Substitutions in a minibinder against a Drosophila carboxypeptidase activation peptide domain

The binder covers a face of the target made of β-strands, a short helix near the C-terminus and neighboring loops, where aromatic and aliphatic side chains lie among histidines and other polar groups. The target is a carboxypeptidase activation peptide domain-containing protein from Drosophila, possibly just one domain of it. All structures and binding effects here are model predictions, and experiments might show otherwise.

Target sequence: MRFVFVIILLTVQYTASIPNGFQKPTRYDNFPVYKVYITNPEQRNIINSLLNNTNMYNLWHNGQREMHIMVNPKELQNFKRIVKQEGWLIELLIPNVQAYVVV

Starting binder, 89 residues: MSNLEKVEAAIDEQVEKTTDKGVKKKLKKYKKKVKDLGEEELRALAIFAERLRGLRDENTKAGLFAFMIKQKMKEHAARKAAEEGAAAQ

The predicted pose of the binder on its target:
């Protein structure tokens, strides 16, 4: 009977079985959120440059003295390198955004 | 309470508690748009709102909720476009 189900899926409803543009929900596995303490305008300019890459950085809070930024794990090594080079003070607010996401 | 009512109440709570004026604007704008979401998206957001209660930082919480509402709106728009394209053939 498994063979029949596969055939029905592939052949019976071209409009139903063809990719209908449905996209799976985006996952955020191991995406951390950092608080970045803001001490000067130059620091904010660098962060705004990073935020231009919306696949890697997402801004959740833009305060006068702090910004909250979600960082894609693919970018995390580079983010931490920048933090160290620039001497930024950061705090981990959320270790894994996926823990809150409902699929 | 319906899932729509739960989502709307959660938006109102976040708007009240956050000090981020930009996020307040987004949440107020989104409150008008969540009425167009399907039941599946509304259920997911209602559950998500409950999970967010475990976060202590109100600005992180509000920012994350606004972000997830936007993602659900994108998913809904993509699903609706696919359904309309299939129906038009």
């Amino acid at each position: 009977m498994r063979f029949v189900f596969v055939i029905i899926l592939l052949t019976v409803q071209y409009t139903a079985s063809i990719p209908n543009g449905f996209q799976k929900p985006t996952r955020y596995d191991n995406f951390p959120v950092y608080k970045v303490y803001i001490t000067n305008p130059e620091q904010r300019n660098i962060i705004n440059s990073l935020l231009n890459n919306t696949n890697m950085y997402n801004l959740w809070h833009n305060g006068q003295r702090e910004m909250h930024i979600m960082v894609n794990p693919k970018e995390l090594q580079n983010f931490k390198r920048i933090v160290k080079q620039e001497g930024w003070l950061i705090e981990l607010l959320i270790p894994n955004v996926q823990a809150y996401v409902v699929v | 309470m319906s899932n729509l009512e739960k989502v709307e109440a959660a938006i109102d709570e976040q708007v009240e508690k956050t000090t981020d004026k930009g996020v307040k604007k987004k949440l107020k704008k989104y409150k008008k748009k969540v009425k167009d979401l399907g039941e599946e998206e509304l259920r997911a957001l209602a559950i998500f709102a409950e999970r967010l209660r475990g976060l202590r930082d109100e600005n992180t919480k509000a920012g994350l909720f606004a972000f997830m509402i936007k993602q659900k709106m994108k998913e809904h728009a993509a699903r609706k476009a696919a359904e309309e394209g299939a129906a038009a053939q």

The binder meets the target mainly through helices 3 and 4, the loop between them and an earlier loop. Each mutant is made from the best design so far, the parent, and compared with it.

The first mutant is N59S, in binder helix 4, where the asparagine rests against target H61 and hydrogen-bonds to it. Probably, by the prediction, N59S leaves the binder holding the target far less tightly. Serine still touches H61, but the bonds to it from both this position and binder D20 disappear. Serine may be too short to support this corner of the interface.

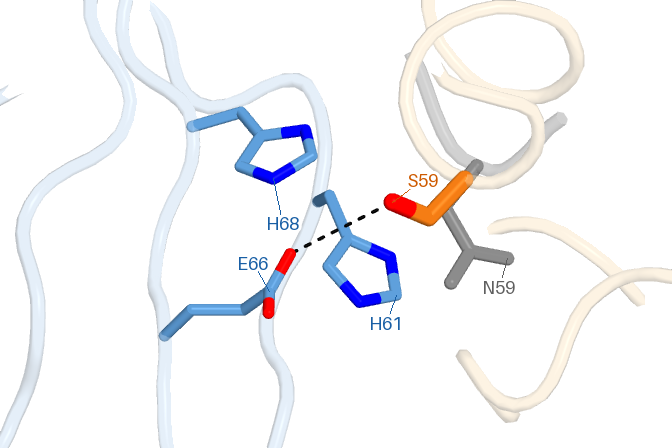
N59S beside target H61, E66 and H68, with the old side chain gray, the new one orange and target residues blue. These views use one predicted model apiece and draw its polar contacts as dashes; the text counts only contacts that most of the models share.

D20G changes a binder loop residue that lies against target H61 and hydrogen-bonds to it and to the backbone of target N62. In predicted binding, D20G makes the binder far inferior to the parent. Glycine only grazes H61, and both bonds are gone. The loop likely loses its anchor, and glycine may also make it floppier.

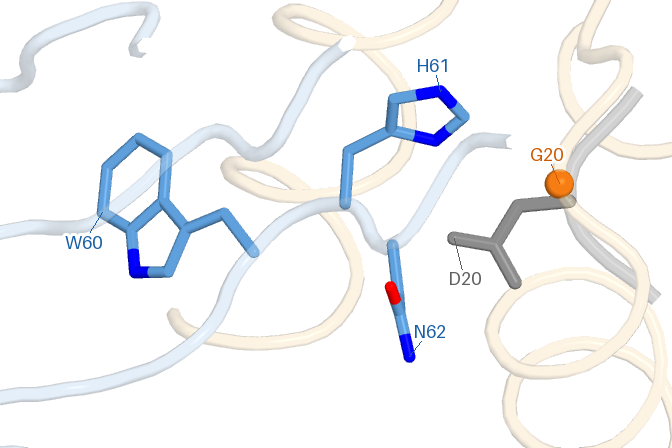
D20G with target W60, H61 and N62.

R79F falls late in binder helix 4, where the arginine has no lasting contact with the target. R79F is expected to leave binding as is. Phenylalanine finds no steady partner either, which probably explains the indifference, although binder A82 now meets target P19. The parent stays.

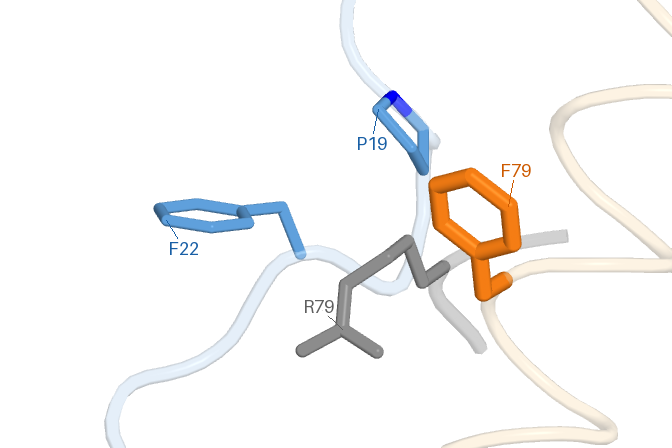
R79F with target P19 and F22.

E75M replaces a helix 4 glutamate that brushes target P25 and T26. The predicted effect on binding is neutral. Methionine settles against P25, and binder L52 reaches target Y100. A nonpolar side chain suits a proline ring, but this peripheral contact seems worth little, and E75M is not kept.

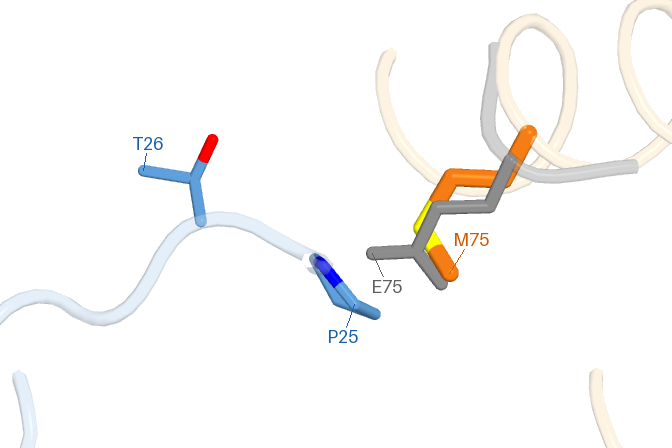
E75M with target P25 and T26.

N59Q lengthens the binder asparagine that touches and hydrogen-bonds to target H61. It would seem from the model that N59Q leaves affinity where it was. Glutamine keeps the contact without the bond, binder D20 lets go of H61, and binder D57 meets target L93. Lost bonds to H61 therefore cannot alone explain the serine result, and side-chain size may matter too. The parent is unchanged.

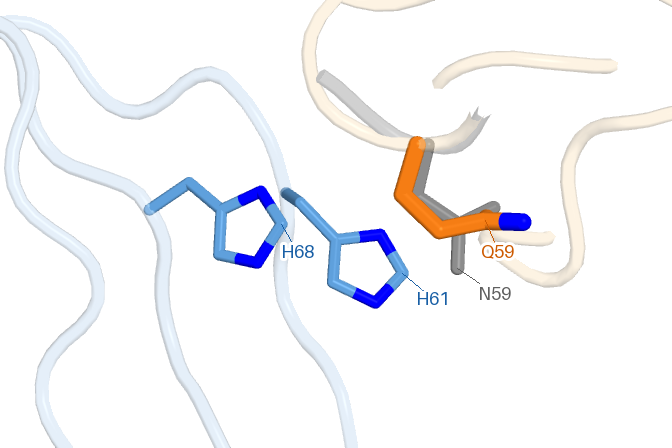
N59Q with target H61 and H68.

The next mutant combines T60K, L64Y and Q71M in helix 4. Binder T60 sits against target W60, L93 and I94 and hydrogen-bonds to target H68, binder L64 touches target W60, and binder Q71 skims target T26 and Y28. The prediction is that this mutant probably binds far less tightly. The binder shifts, and its D20 loses target H61 and N62. Lysine touches only H68, tyrosine meets W60 and bonds to H68, and methionine hardly reaches Y28. A long, charged lysine may fit badly in threonine's largely nonpolar niche, but the substitutions cannot be judged separately.

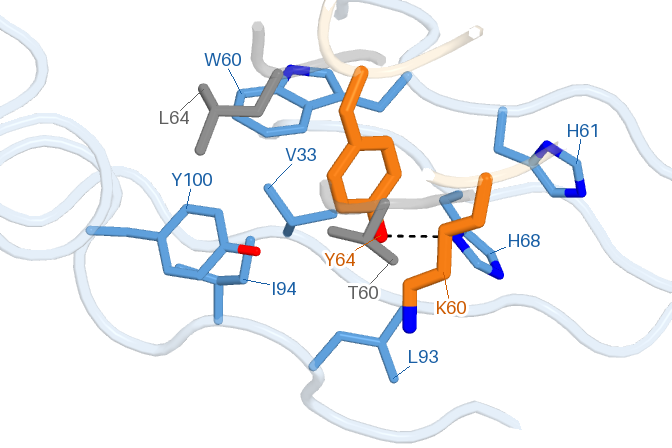
T60K and L64Y with target W60, H68, L93, I94 and Y100.

Q71N shortens the binder glutamine that skims target T26 and Y28. In terms of modelled binding, Q71N makes the binder superior to the parent. Asparagine hydrogen-bonds to Y28, so in this setting the shorter amide may be better placed to meet the tyrosine. This mutant becomes the parent.

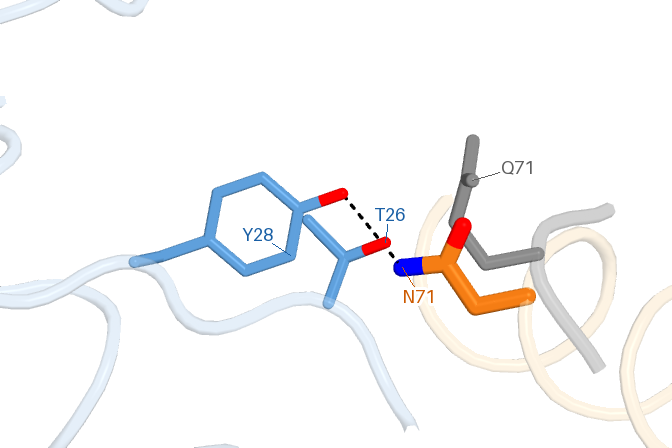
Q71N with target T26 and Y28.

N59L puts a nonpolar side chain in place of the binder asparagine bonded to target H61. N59L is expected to weaken binding. Leucine still lies against H61 but cannot hydrogen-bond to it, while binder R51 gains a bond to the backbone of target A99. Taken with serine and glutamine, this suggests that the position prefers a polar side chain at least as large as asparagine.

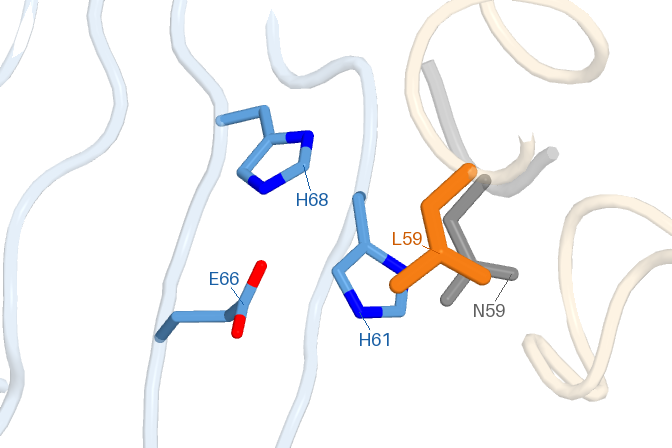
N59L with target H61, E66 and H68.

D57L, in the loop between helices 3 and 4, removes a binder aspartate that sits near the like charge of target E66. The computed effect is unfavorable for binding. Leucine reaches target L93 and binder T60 gains target W60, but binder L55 and T60 both lose target I94. Relieving the repulsion apparently does not pay for disturbing the packing around this loop.

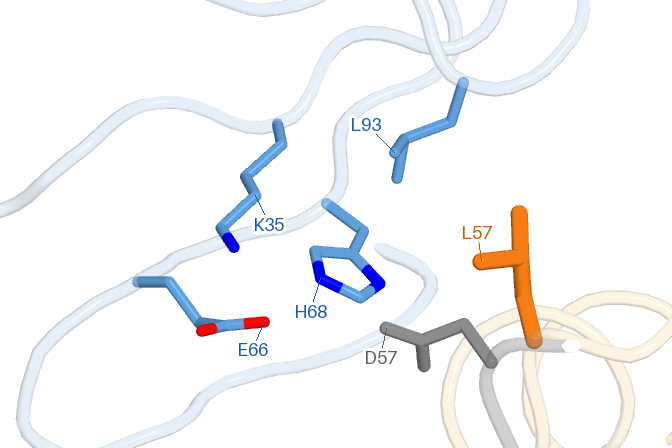
D57L with target K35, E66, H68 and L93.

F48L is in binder helix 3, where the parent's phenylalanine lies against target V101 and V103. It would seem that F48L leaves predicted affinity higher. Leucine rests on target Y100 instead, and binder K72 gains a hydrogen bond to the backbone of target V102. The smaller side chain may let the target's C-terminal stretch sit more comfortably against the binder. F48L joins Q71N in the parent.

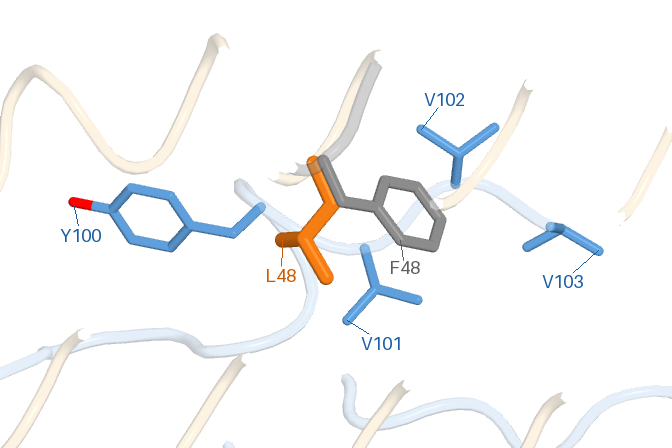
F48L with target Y100, V101, V102 and V103.

L64F, F65L and A86G come together in helix 4. Binder L64 touches target W60, while binder F65 and A86 make no persistent contact. Probably, as modelled, the combination leaves the binder holding the target more tightly. F64 keeps W60 and extends to target I94, V97, Y100 and V101, although binder R51, L52 and T60 give up some contact. L65 and G86 stay off the target. A phenyl ring filling this hydrophobic hollow is a plausible cause, but no mutant isolates it. All three substitutions are carried forward.

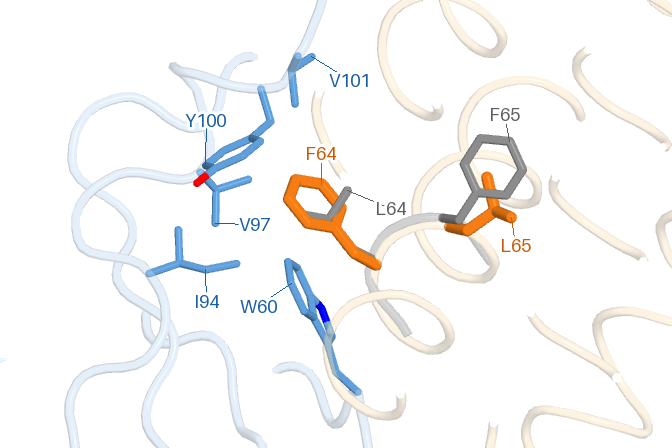
L64F and F65L with target W60, I94, V97, Y100 and V101.

Next come L52A, N59L and F64Y. Binder L52 grazes target Y100, binder N59 bonds to target H61, and binder F64 fills the hollow between target W60 and Y100. In predicted binding, this mutant is far inferior to the parent. The model cannot place it reliably, so its contacts are unknown. N59L was already unfavorable alone, and burying a tyrosine hydroxyl could add to the cost, but the blame cannot be divided.

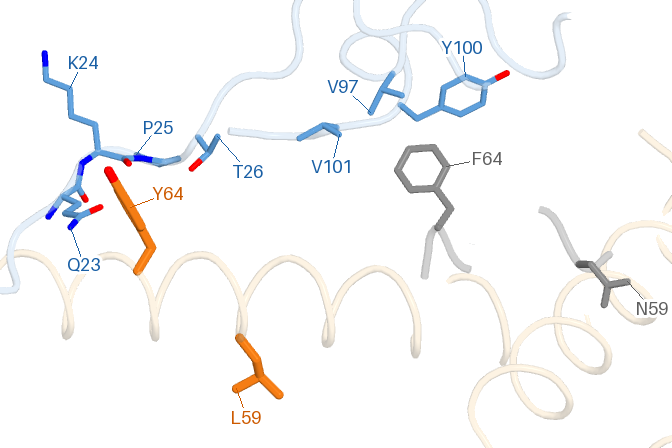
F64Y and N59L overlaid on the parent's pose, with target P25, T26, V97, Y100 and V101.

Another mutant combines F64D, N71F and A82T. Binder F64 occupies the hollow, binder N71 hydrogen-bonds to target Y28, and binder A82 just reaches target N20. These substitutions are expected to weaken binding greatly. Again no dependable pose emerges. A carboxylate among nonpolar side chains is chemically costly, and phenylalanine cannot make asparagine's bond, so either or both could be responsible.

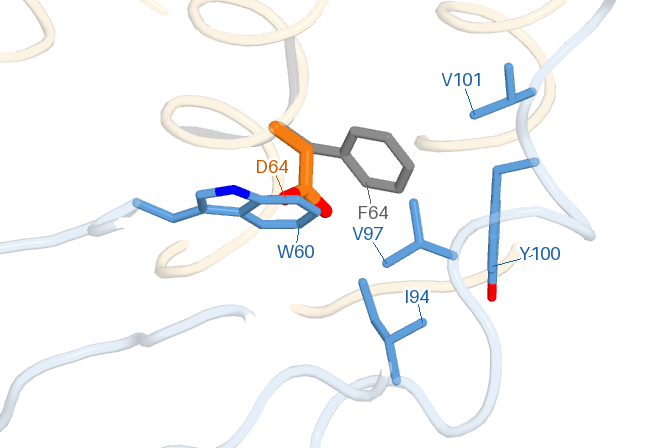
F64D overlaid on the parent's pose, with target W60, I94, V97, Y100 and V101.

I47V in helix 3 is combined with R79P and A82D in helix 4. Binder I47 leans on target V102, binder R79 has no steady partner, and binder A82 brushes target N20. The predicted effect is neutral for binding. The pose shifts, yet valine still meets V102, and neither P79 nor D82 holds on to the target. The end of helix 4 seems peripheral enough to tolerate even a proline. The parent stays.

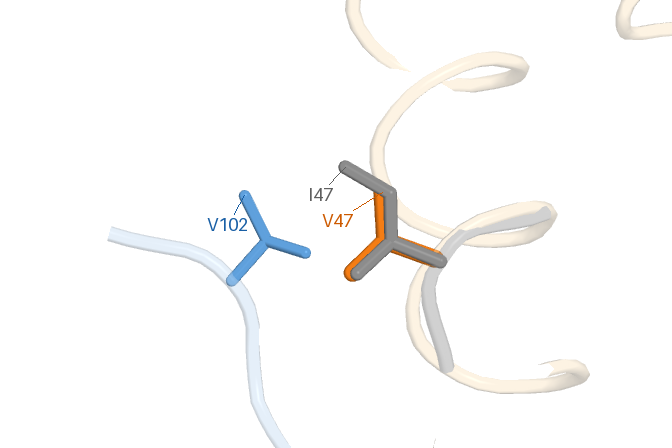
I47V with target V102.

L52M changes the helix 3 leucine that grazes target Y100. It would seem that L52M leaves computed affinity where it was. Methionine touches Y100 just as lightly, so one marginal nonpolar contact appears to replace another. It is not kept.

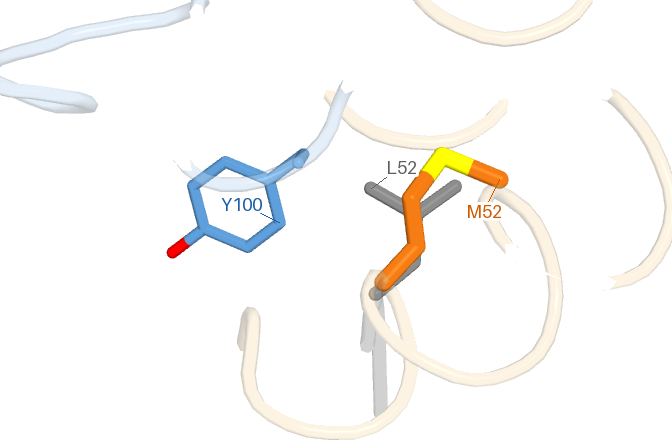
L52M with target Y100.

N71Q restores the glutamine at binder position 71, where asparagine hydrogen-bonds to target Y28. The model suggests that N71Q probably leaves the binder holding the target just as tightly. Glutamine makes only a glancing contact with Y28, and the bond is lost. The contacts do not explain why this costs nothing when Q71N helped earlier, though the bond may matter less after the intervening substitutions. N71 is retained.

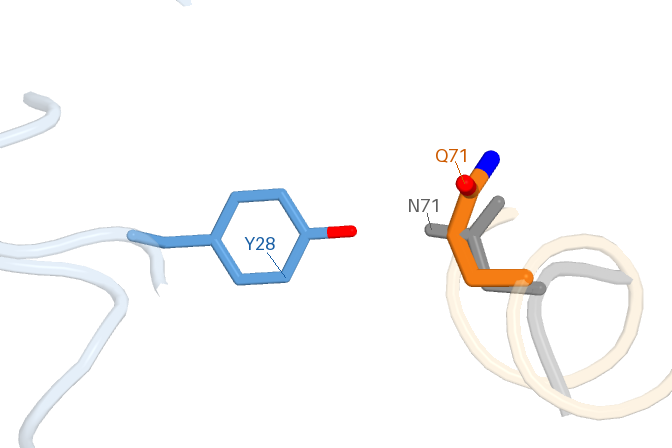
N71Q with target Y28.

The best design overall carries F48L, L64F, F65L, Q71N and A86G. It is predicted to bind far better than the starting binder, and its modelled interface is confident.

Final binder: MSNLEKVEAAIDEQVEKTTDKGVKKKLKKYKKKVKDLGEEELRALAILAERLRGLRDENTKAGFLAFMIKNKMKEHAARKAAEEGGAAQ

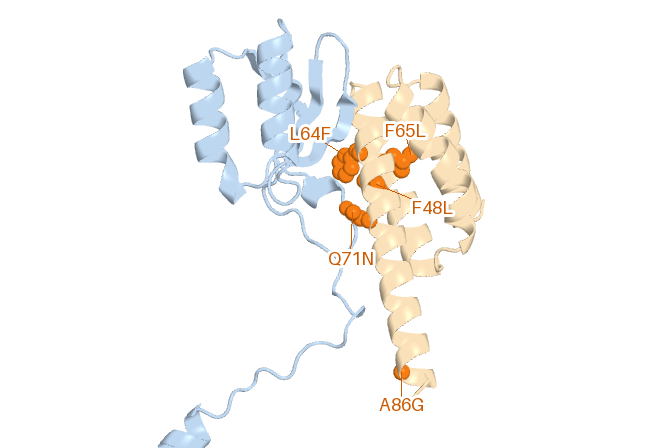
The final complex, with the target pale blue, the binder pale orange and side chains that differ from the start as orange spheres.

The predictions favor a hydrophobic center with polar anchors at its edge. At the center, they favor phenylalanine at binder position 64, reaching target W60, I94, V97, Y100 and V101, though it was introduced alongside other changes. Leucine is preferred to phenylalanine at binder position 48, against target Y100. Binder L55 and R51 also cover Y100, binder F67 and M68 cover target Y28 and its neighbors, and binder A44 meets target V102, but these were never varied. Binder position 47, also against V102, appears to accept isoleucine or valine.

At the edge, the predictions favor aspartate at binder position 20 for target H61 and N62, and asparagine or glutamine at 59 for H61. The small, polar binder T60 is worth keeping beside target H68 and I94. Asparagine at binder position 71 bonds to target Y28, with a benefit that depends on the rest of the design. The substitutions to avoid are glycine at 20, serine or leucine at 59, and leucine at 57, despite the aspartate's nearness to target E66. Lysine at 60, tyrosine or aspartate at 64 and phenylalanine at 71 are suspect, though seen only in combinations. The changes tried at binder positions 52, 75, 79 and 82 bring no predicted gain.